Student: The target is the YdaS/YdaT antitoxin of a Pseudovibrio toxin-antitoxin system, or possibly one domain of it.

Its sequence is: MLRVMTDAKQVLQSLGREAVKSALGVKQSAIYAAEGKGVFPAAWFDALDNMGASQGVSVPRTLFNWKHASEDGEERRDDTPL

The 64-residue minibinder starts as: MTISEIYEKIINILMDNGASEEMIENAKSVVERVIEESDSSASSEEILDDLIDAAEVLLDIYSW

Structure prediction before any mutation:
Amino acid sequence: MLRVMTDAKQVLQSLGREAVKSALGVKQSAIYAAEGKGVFPAAWFDALDNMGASQGVSVPRTLFNWKHASEDGEERRDDTPL
Amino acid sequence: MTISEIYEKIINILMDNGASEEMIENAKSVVERVIEESDSSASSEEILDDLIDAAEVLLDIYSW
């Protein structure tokens, strides 16, 4: 049973802010910063994804700042036929 | 170290790295929240260390 989260606050609420802090090994202020922007550092993905899998929660990749993946994800060819 | 000095230090780190107005507003909110929640038992050095961690996150997630 997988639930798809739609924003960073929802992810933090579902996983538990204290559990996230412990799993990442970060301070509370780092959590506040990500929540305020609505996006997590890409380095946090593995931990949050693993926690989500354990809880039956799908953590969207779109909530992470993929500096490298964002560039790859914009592989567009503006060769629109018509 | 005073609260004002901690605040200024964090803002200066962000400004030195080209912080946007949005990033600064987020940072101010984070500083206020941390100070409100940790005032009774945390040393100023622990608070500063916490907020430097937040500054690093802000620089990451607001990267262009």
């Amino acid at each position: 049973m997988l639930r798809v989260m739609t924003d960073a606050k929802q992810v933090l609420q579902s996983l538990g802010r204290e559990a996230v802090k412990s799993a990442l090994g970060v301070k509370q202020s780092a959590i506040y910063a990500a929540e305020g922007k609505g996006v997590f550092p890409a380095a946090w993905f593995d931990a949050l994804d693993n926690m989500g899998a354990s809880q039956g929660v799908s953590v969207p990749r779109t909530l992470f700042n993929w500096k490298h993946a964002s560039e790859d994800g914009e592989e567009r060819r503006d060769d629109t036929p018509l | 170290m005073t609260i004002s000095e901690i605040y200024e230090k964090i803002i200066n780190i962000l400004m030195d790295n080209g912080a946007s107005e949005e990033m600064i507003e987020n940072a101010k909110s984070v500083v206020e929240r941390v100070i409100e929640e940790s005032d009774s038992s945390a040393s100023s050095e622990e608070i500063l260390d916490d907020l430097i961690d937040a500054a690093e996150v802000l620089l990451d997630i607001y990267s262009w």

Where do they meet?

Tutor: The binder's second and third helices lie against a mostly helical stretch of the target, from Lys27 to Pro41, and its tail end reaches target loop residues Asn65 and Lys67. All the structures and outcomes we discuss are computed predictions, not measurements.

Student: What does E37L/D50Q/S63L do? Binder Glu37, Asp50 and Ser63 hydrogen-bond to target Tyr32, Ser29 and Asn65 respectively, and Asp50 also rests against target Lys27.

Tutor: This mutant is predicted to weaken binding greatly, and it has no reliable placement on the target. Disturbing Asp50, which bonds to both the backbone and side chain of target Ser29, is a plausible cause, but the edits cannot be separated.

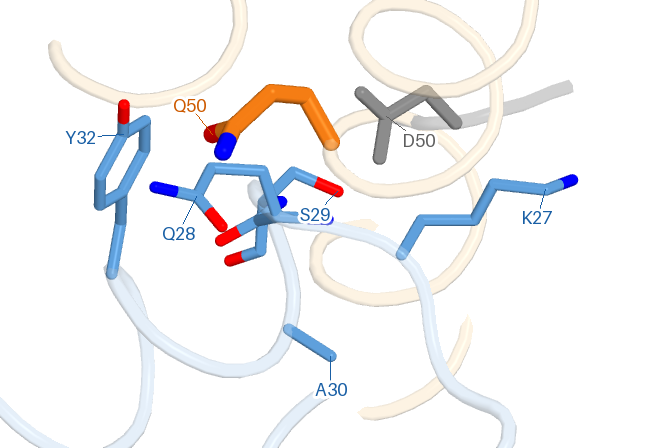
D50Q, overlaid on the earlier design's pose, with the old side chain gray, the new one orange, and target Lys27, Gln28, Ser29, Ala30 and Tyr32 blue. These views use one predicted model apiece and draw its polar contacts as dashes; the text goes by what most predictions agree on, which may be fewer bonds.

Student: And V30F/E37Q/D53E? Binder Val30, in helix 2, sits against target Ser29, Tyr32 and Ala33, while Glu37 bonds to target Tyr32 and Asp53 leans on target Lys27.

Tutor: Binding is predicted to weaken. Phe30 shifts onto target Ala33 and Gly36, Gln37 rests on target Tyr32, and Glu53 bonds to the target's Lys27 backbone. Binder Glu22 and Asn26 lose their contacts, perhaps because the bulky ring pries helix 2 away.

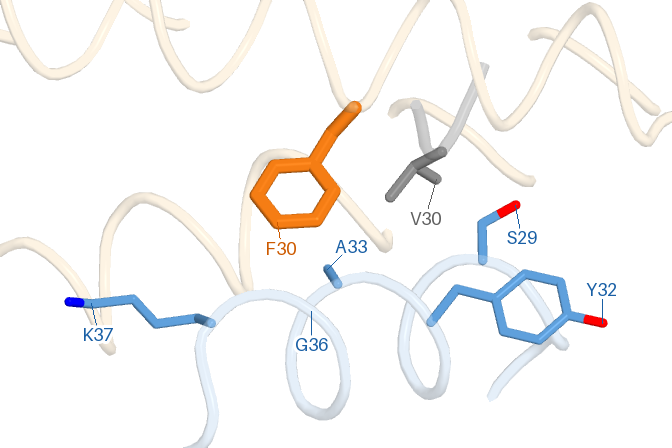
V30F beside target Ser29, Tyr32, Ala33 and Gly36.

Student: V30A/L58M shrinks that same valine and replaces binder Leu58, which also touches target Ala33. What follows?

Tutor: The pair is predicted to weaken binding, with a placement too uncertain to read contacts from. Valine may be the size that fits this patch, though neither of its replacements comes alone.

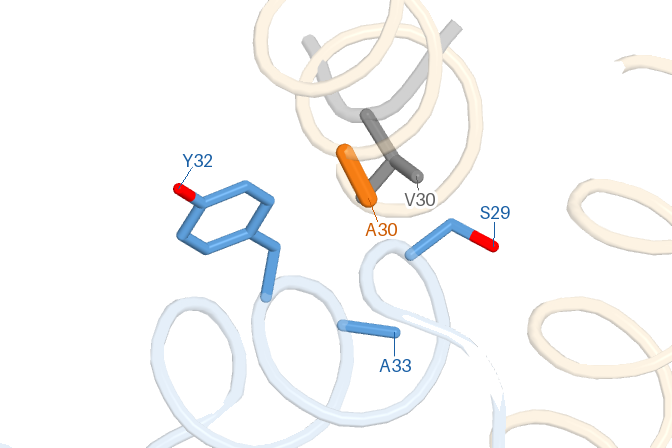
V30A with target Ser29, Tyr32 and Ala33.

Student: What about E37D/L51H? Binder Glu37 bonds to target Tyr32, and Leu51, in helix 3, only grazes target Ser29.

Tutor: Weaker binding is predicted. Asp37 bonds to target Gln28 instead, and His51 still only grazes target Ser29. These contacts don't show which edit is responsible.

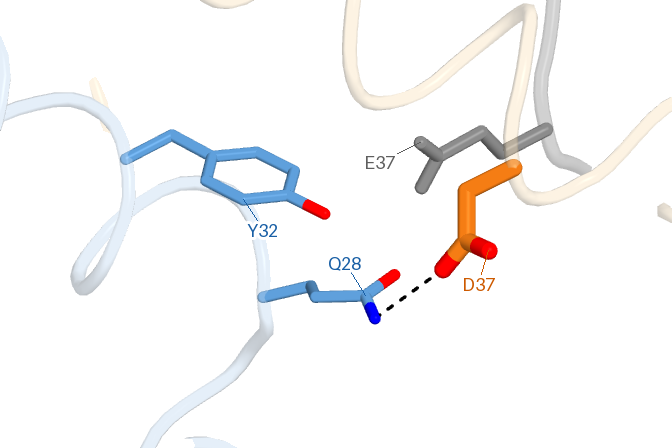
E37D, from the double mutant, near target Gln28 and Tyr32.

Student: Suppose E37D comes alone, shortening the partner of target Tyr32.

Tutor: Predicted binding is essentially unchanged. Asp37 bonds to target Gln28 and Tyr32, so the shorter acid seems an adequate substitute. That points to L51H as the likely burden in the pair.

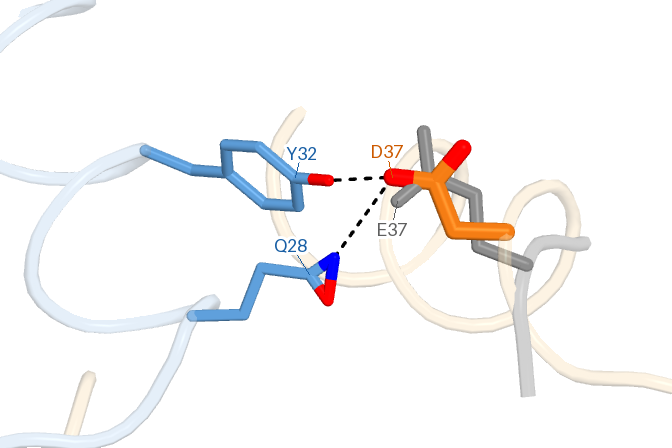
E37D alone, near target Gln28 and Tyr32.

Student: How does I61Y fare? Binder Ile61, late in helix 3, nestles among target Lys37, Val39, Phe40 and Pro41.

Tutor: It is predicted to weaken binding sharply, leaving no dependable bound arrangement. Tyrosine's long, polar-tipped ring probably cannot fit a largely nonpolar hollow that suits isoleucine.

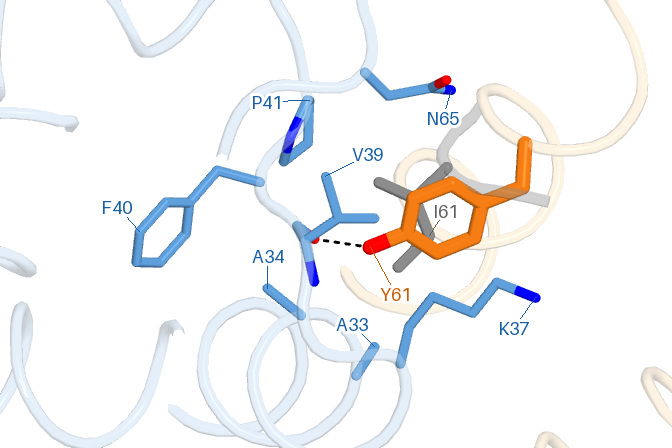
I61Y among target Lys37, Val39, Phe40 and Pro41.

Student: W64N changes the binder's terminal tryptophan, which has no consistent target contact. Does it matter?

Tutor: It is predicted to strengthen binding, and this mutant replaces the starting design as the current lead. Asn64 merely brushes target Lys67, while binder Glu37 now also packs against target Tyr32. A small polar residue may suit the tail better, but the contacts explain little.

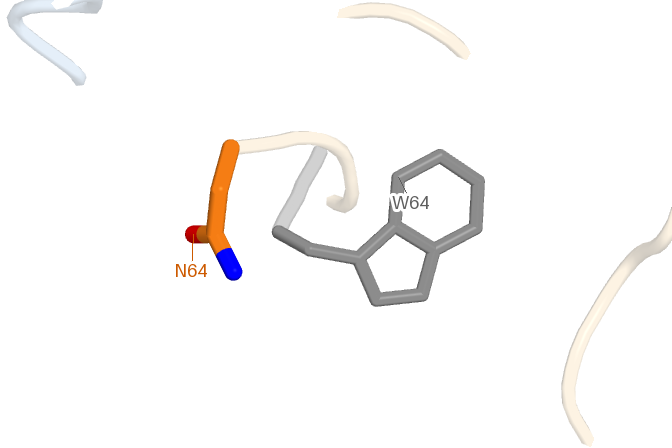
W64N, with no target residue near enough to draw.

Student: What does E37D do here, where Glu37 both bonds to and lies against target Tyr32?

Tutor: It leaves predicted binding about level, so Glu37 stays. Asp37 keeps the hydrogen bond without the packing, which suggests that packing is worth little.

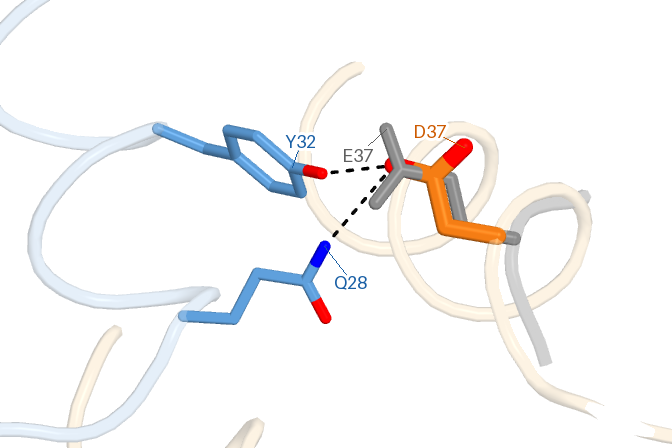
E37D beside target Gln28 and Tyr32.

Student: And L51H by itself, at the leucine that grazes target Ser29?

Tutor: This edit is predicted to weaken binding. His51 makes the same glancing contact, so the interface offers no explanation. Leucine may help hold the binder's own helices together, a job polar histidine would do less well.

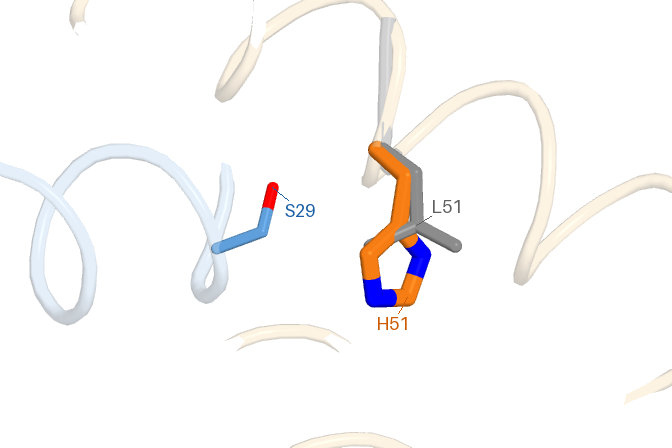
L51H near target Ser29.

Student: Take V34K/I61V/Y62A. Binder Val34 touches target Ser29 and Tyr32, Ile61 touches target Lys37, Phe40 and Pro41, and Tyr62 lies along that same lysine.

Tutor: Together they are predicted to weaken binding. Val61 stays in the hollow, but Lys34 only skims target Gln28 and Ser29, and Ala62 hardly reaches target Lys37. Binder Asn26, Asp50 and Asp60 lose hydrogen bonding. Thinner packing at 34 and 62 may loosen the interface, despite added contacts from binder Val57.

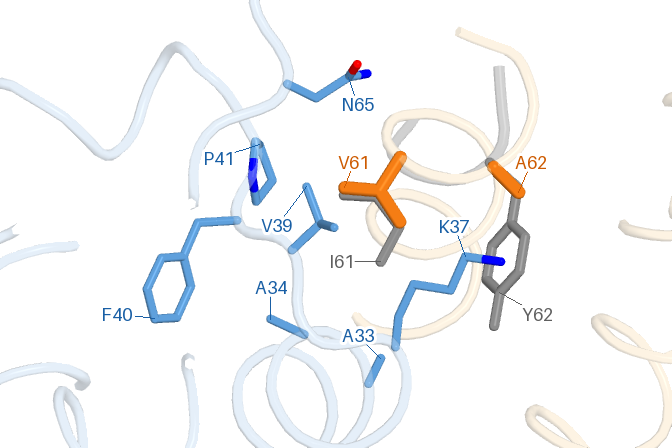
I61V/Y62A with target Lys37, Val39, Phe40 and Pro41.

Student: What of L51F/A54L/D60Q? Binder Leu51 grazes target Ser29 and Ala54 presses on it. Asp60 forms a salt bridge with target Lys67, and its backbone bonds to target Asn65 and Lys67.

Tutor: The prediction is weaker binding. Phe51 has no lasting target contact, Leu54 still meets target Ser29, and Gln60 touches target Pro41 and keeps the Asn65 bond but loses Lys67. Binder Asp50 and Val57 shed contacts too. The lost charge or the added bulk could be responsible.

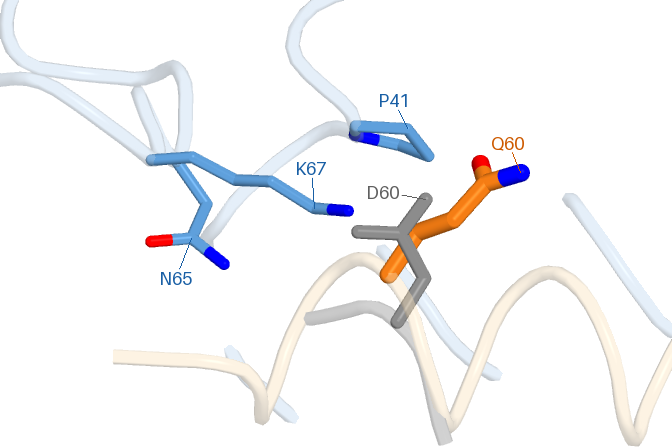
D60Q with target Pro41, Asn65 and Lys67.

Student: A54G removes the methyl group that presses on target Ser29. What happens?

Tutor: Binding is predicted to strengthen, and A54G joins W64N in the current lead. The Gly54 backbone hydrogen-bonds to target Ser29, binder Asp50 gains target Gln28, and binder Val57 reaches target Trp44, though Glu37 stops packing against target Tyr32. Glycine usually costs helix stability, but here it probably lets helix 3 settle closer.

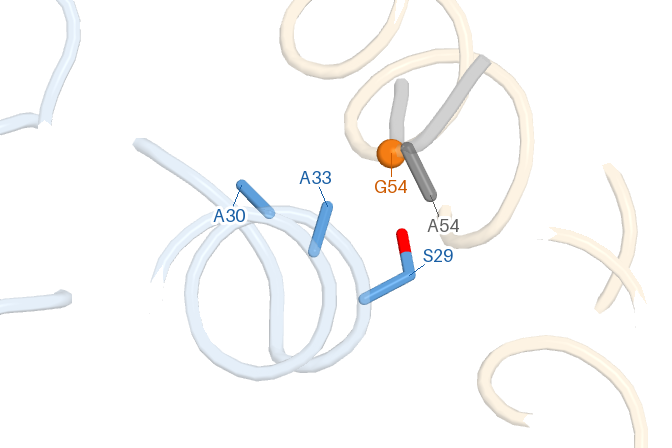
A54G facing target Ser29, Ala30 and Ala33.

Student: How about Y62W, where the binder's tyrosine lies along target Lys37?

Tutor: It is predicted to weaken binding. Trp62 still covers that lysine, but binder Asn26 loses its bond to the target's Ala33 backbone, and Asp60 leaves target Pro41. The larger ring may nudge the binder out of position.

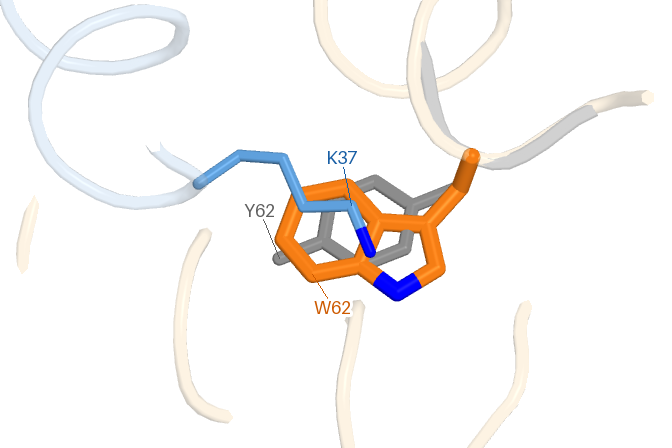
Y62W against target Lys37.

Student: E22R reverses a charge in helix 2. In the current lead, Glu22 only brushes target Lys37.

Tutor: Predicted binding holds about steady, and the edit is not kept. Arg22 finds no regular partner, while the backbone of binder Ile61 gains a bond to target Lys37. Position 22 appears too peripheral for its charge to count.

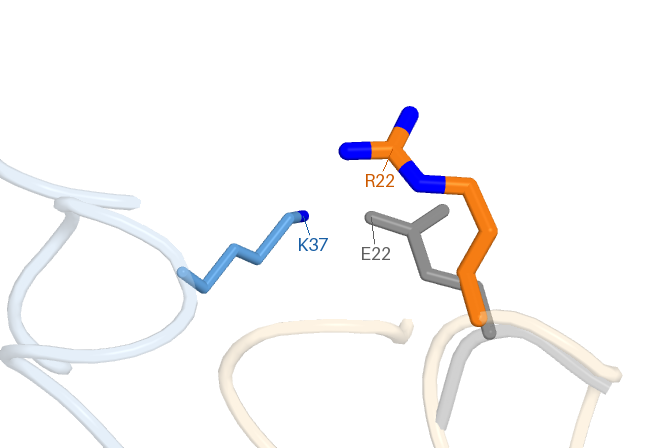
E22R near target Lys37.

Student: And D53I/V57L? Binder Asp53 leans on target Lys27 and bonds to its backbone, and Val57 touches target Ala30, Ala33, Pro41 and Trp44.

Tutor: Little change in binding is predicted, so the current lead stands. Ile53 keeps the packing without the bond, Leu57 trades target Ala33 for Ala34, and binder Asp50 loses target Gln28. Nonpolar packing may be enough at both positions, or the edits may offset each other.

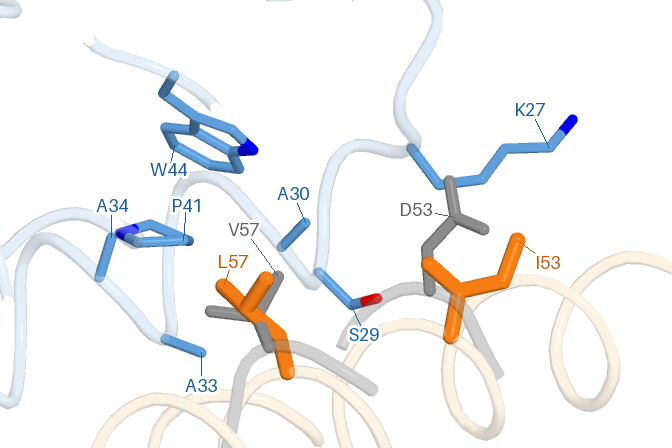
D53I/V57L with target Lys27, Ala30, Ala34, Pro41 and Trp44.

Student: What does E37Y/D39S do in helix 2? Binder Glu37 now scarcely reaches target Tyr32, and Asp39 has no stable target contact.

Tutor: This mutant is predicted to strengthen binding and becomes the current lead. Tyr37 rests on target Gln28 and hydrogen-bonds to target Glu18 and Lys21, while Ser39 stays off the interface. A long ring whose hydroxyl can both donate and accept hydrogen bonds plausibly suits that charged pair, though D39S may contribute.

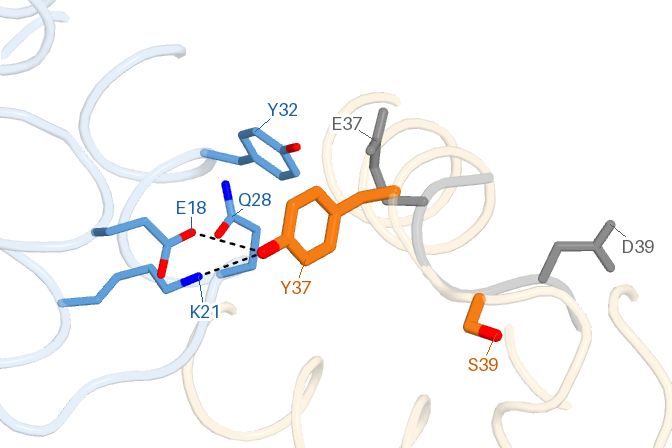
E37Y/D39S with target Glu18, Lys21, Gln28 and Tyr32.

Student: Y7R/M15R/S38A alters binder Tyr7 and Met15 in helix 1 and Ser38 in helix 2, none in regular contact with the target. What is the result?

Tutor: Stronger binding is predicted, and all three edits enter the current lead. The new residues don't engage the target either, so contacts cannot explain it. Arginine and alanine favor helices and might steady the fold, but that is conjecture.

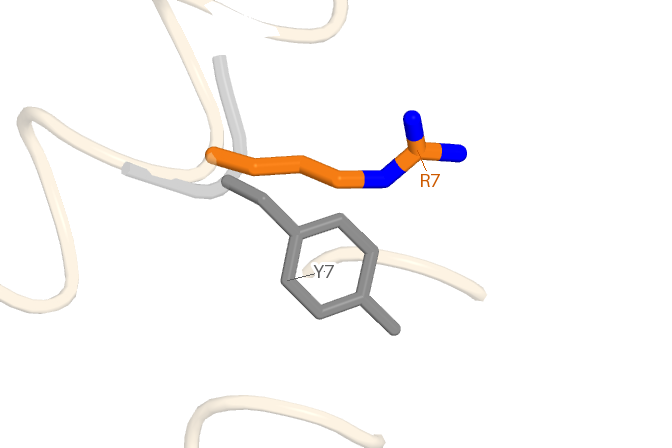
Y7R, with no target residue within drawing distance.

Student: What about I61L? Binder Ile61 now touches target Lys37 and Pro41, and its backbone bonds to target Asn65.

Tutor: It is predicted to weaken binding severely. Leu61 keeps those contacts and adds target Ala34, Val39 and Phe40, yet binder Asp53 loses its bond to target Lys27, Val57 leaves target Pro41, and Ser63 loses its backbone bond to target Asn65. Leucine branches farther from the backbone and may wedge its neighbors away, so touching more residues need not mean fitting better.

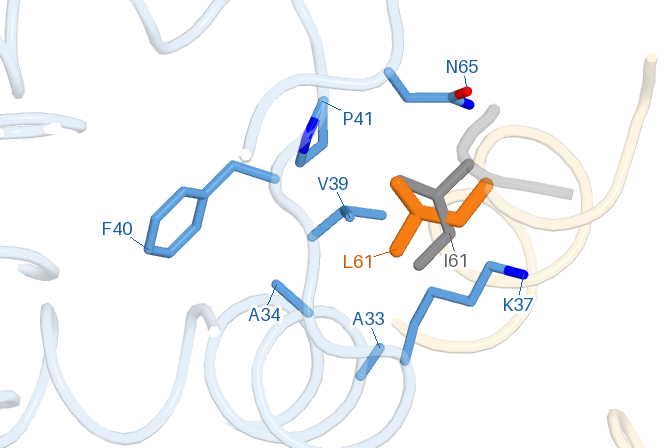
I61L among target Ala34, Lys37, Val39, Phe40, Pro41 and Asn65.

Student: Which design is best overall?

Tutor: The one carrying Y7R/M15R/E37Y/S38A/D39S/A54G/W64N. It is predicted to bind far more strongly than the start, with a confidently modelled interface.

Its sequence is: MTISEIREKIINILRDNGASEEMIENAKSVVERVIEYASSSASSEEILDDLIDGAEVLLDIYSN

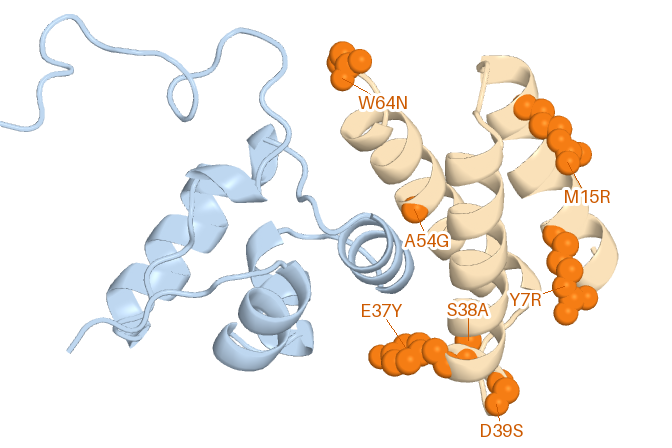
The whole final complex, with the target pale blue, the binder pale orange, and side chains that differ from the start as orange spheres.

Student: So what does this target want from a binder?

Tutor: The predictions favor a close-lying helix 3. Binder Asp50 and Asp53 hydrogen-bond along target Lys27 to Ser29, and tiny Gly54 leaves room for that serine. Nonpolar Val57 and Leu58 cover the target's alanines, Ile61 fills the hollow by target Pro41, and Tyr62 lies along target Lys37. Acidic Asp60 and polar Ser63 hold the target's Asn65 and Lys67, with asparagine preferred to tryptophan at the binder's tip.

On helix 2, they favor compact valines at 30 and 34 against target Ser29 and Tyr32, and probably tyrosine at 37 to reach target Glu18 and Lys21. Binder Asn26 bonds to the target's backbone and Arg33 pairs with target Glu35, though neither is ever edited.

They disfavor tyrosine or leucine at binder position 61 most clearly, then tryptophan at 62 and histidine at 51. Resizing Val30, enlarging position 54, or replacing Val34, Asp50 or Asp60 also looks risky, although that evidence comes only from combined edits.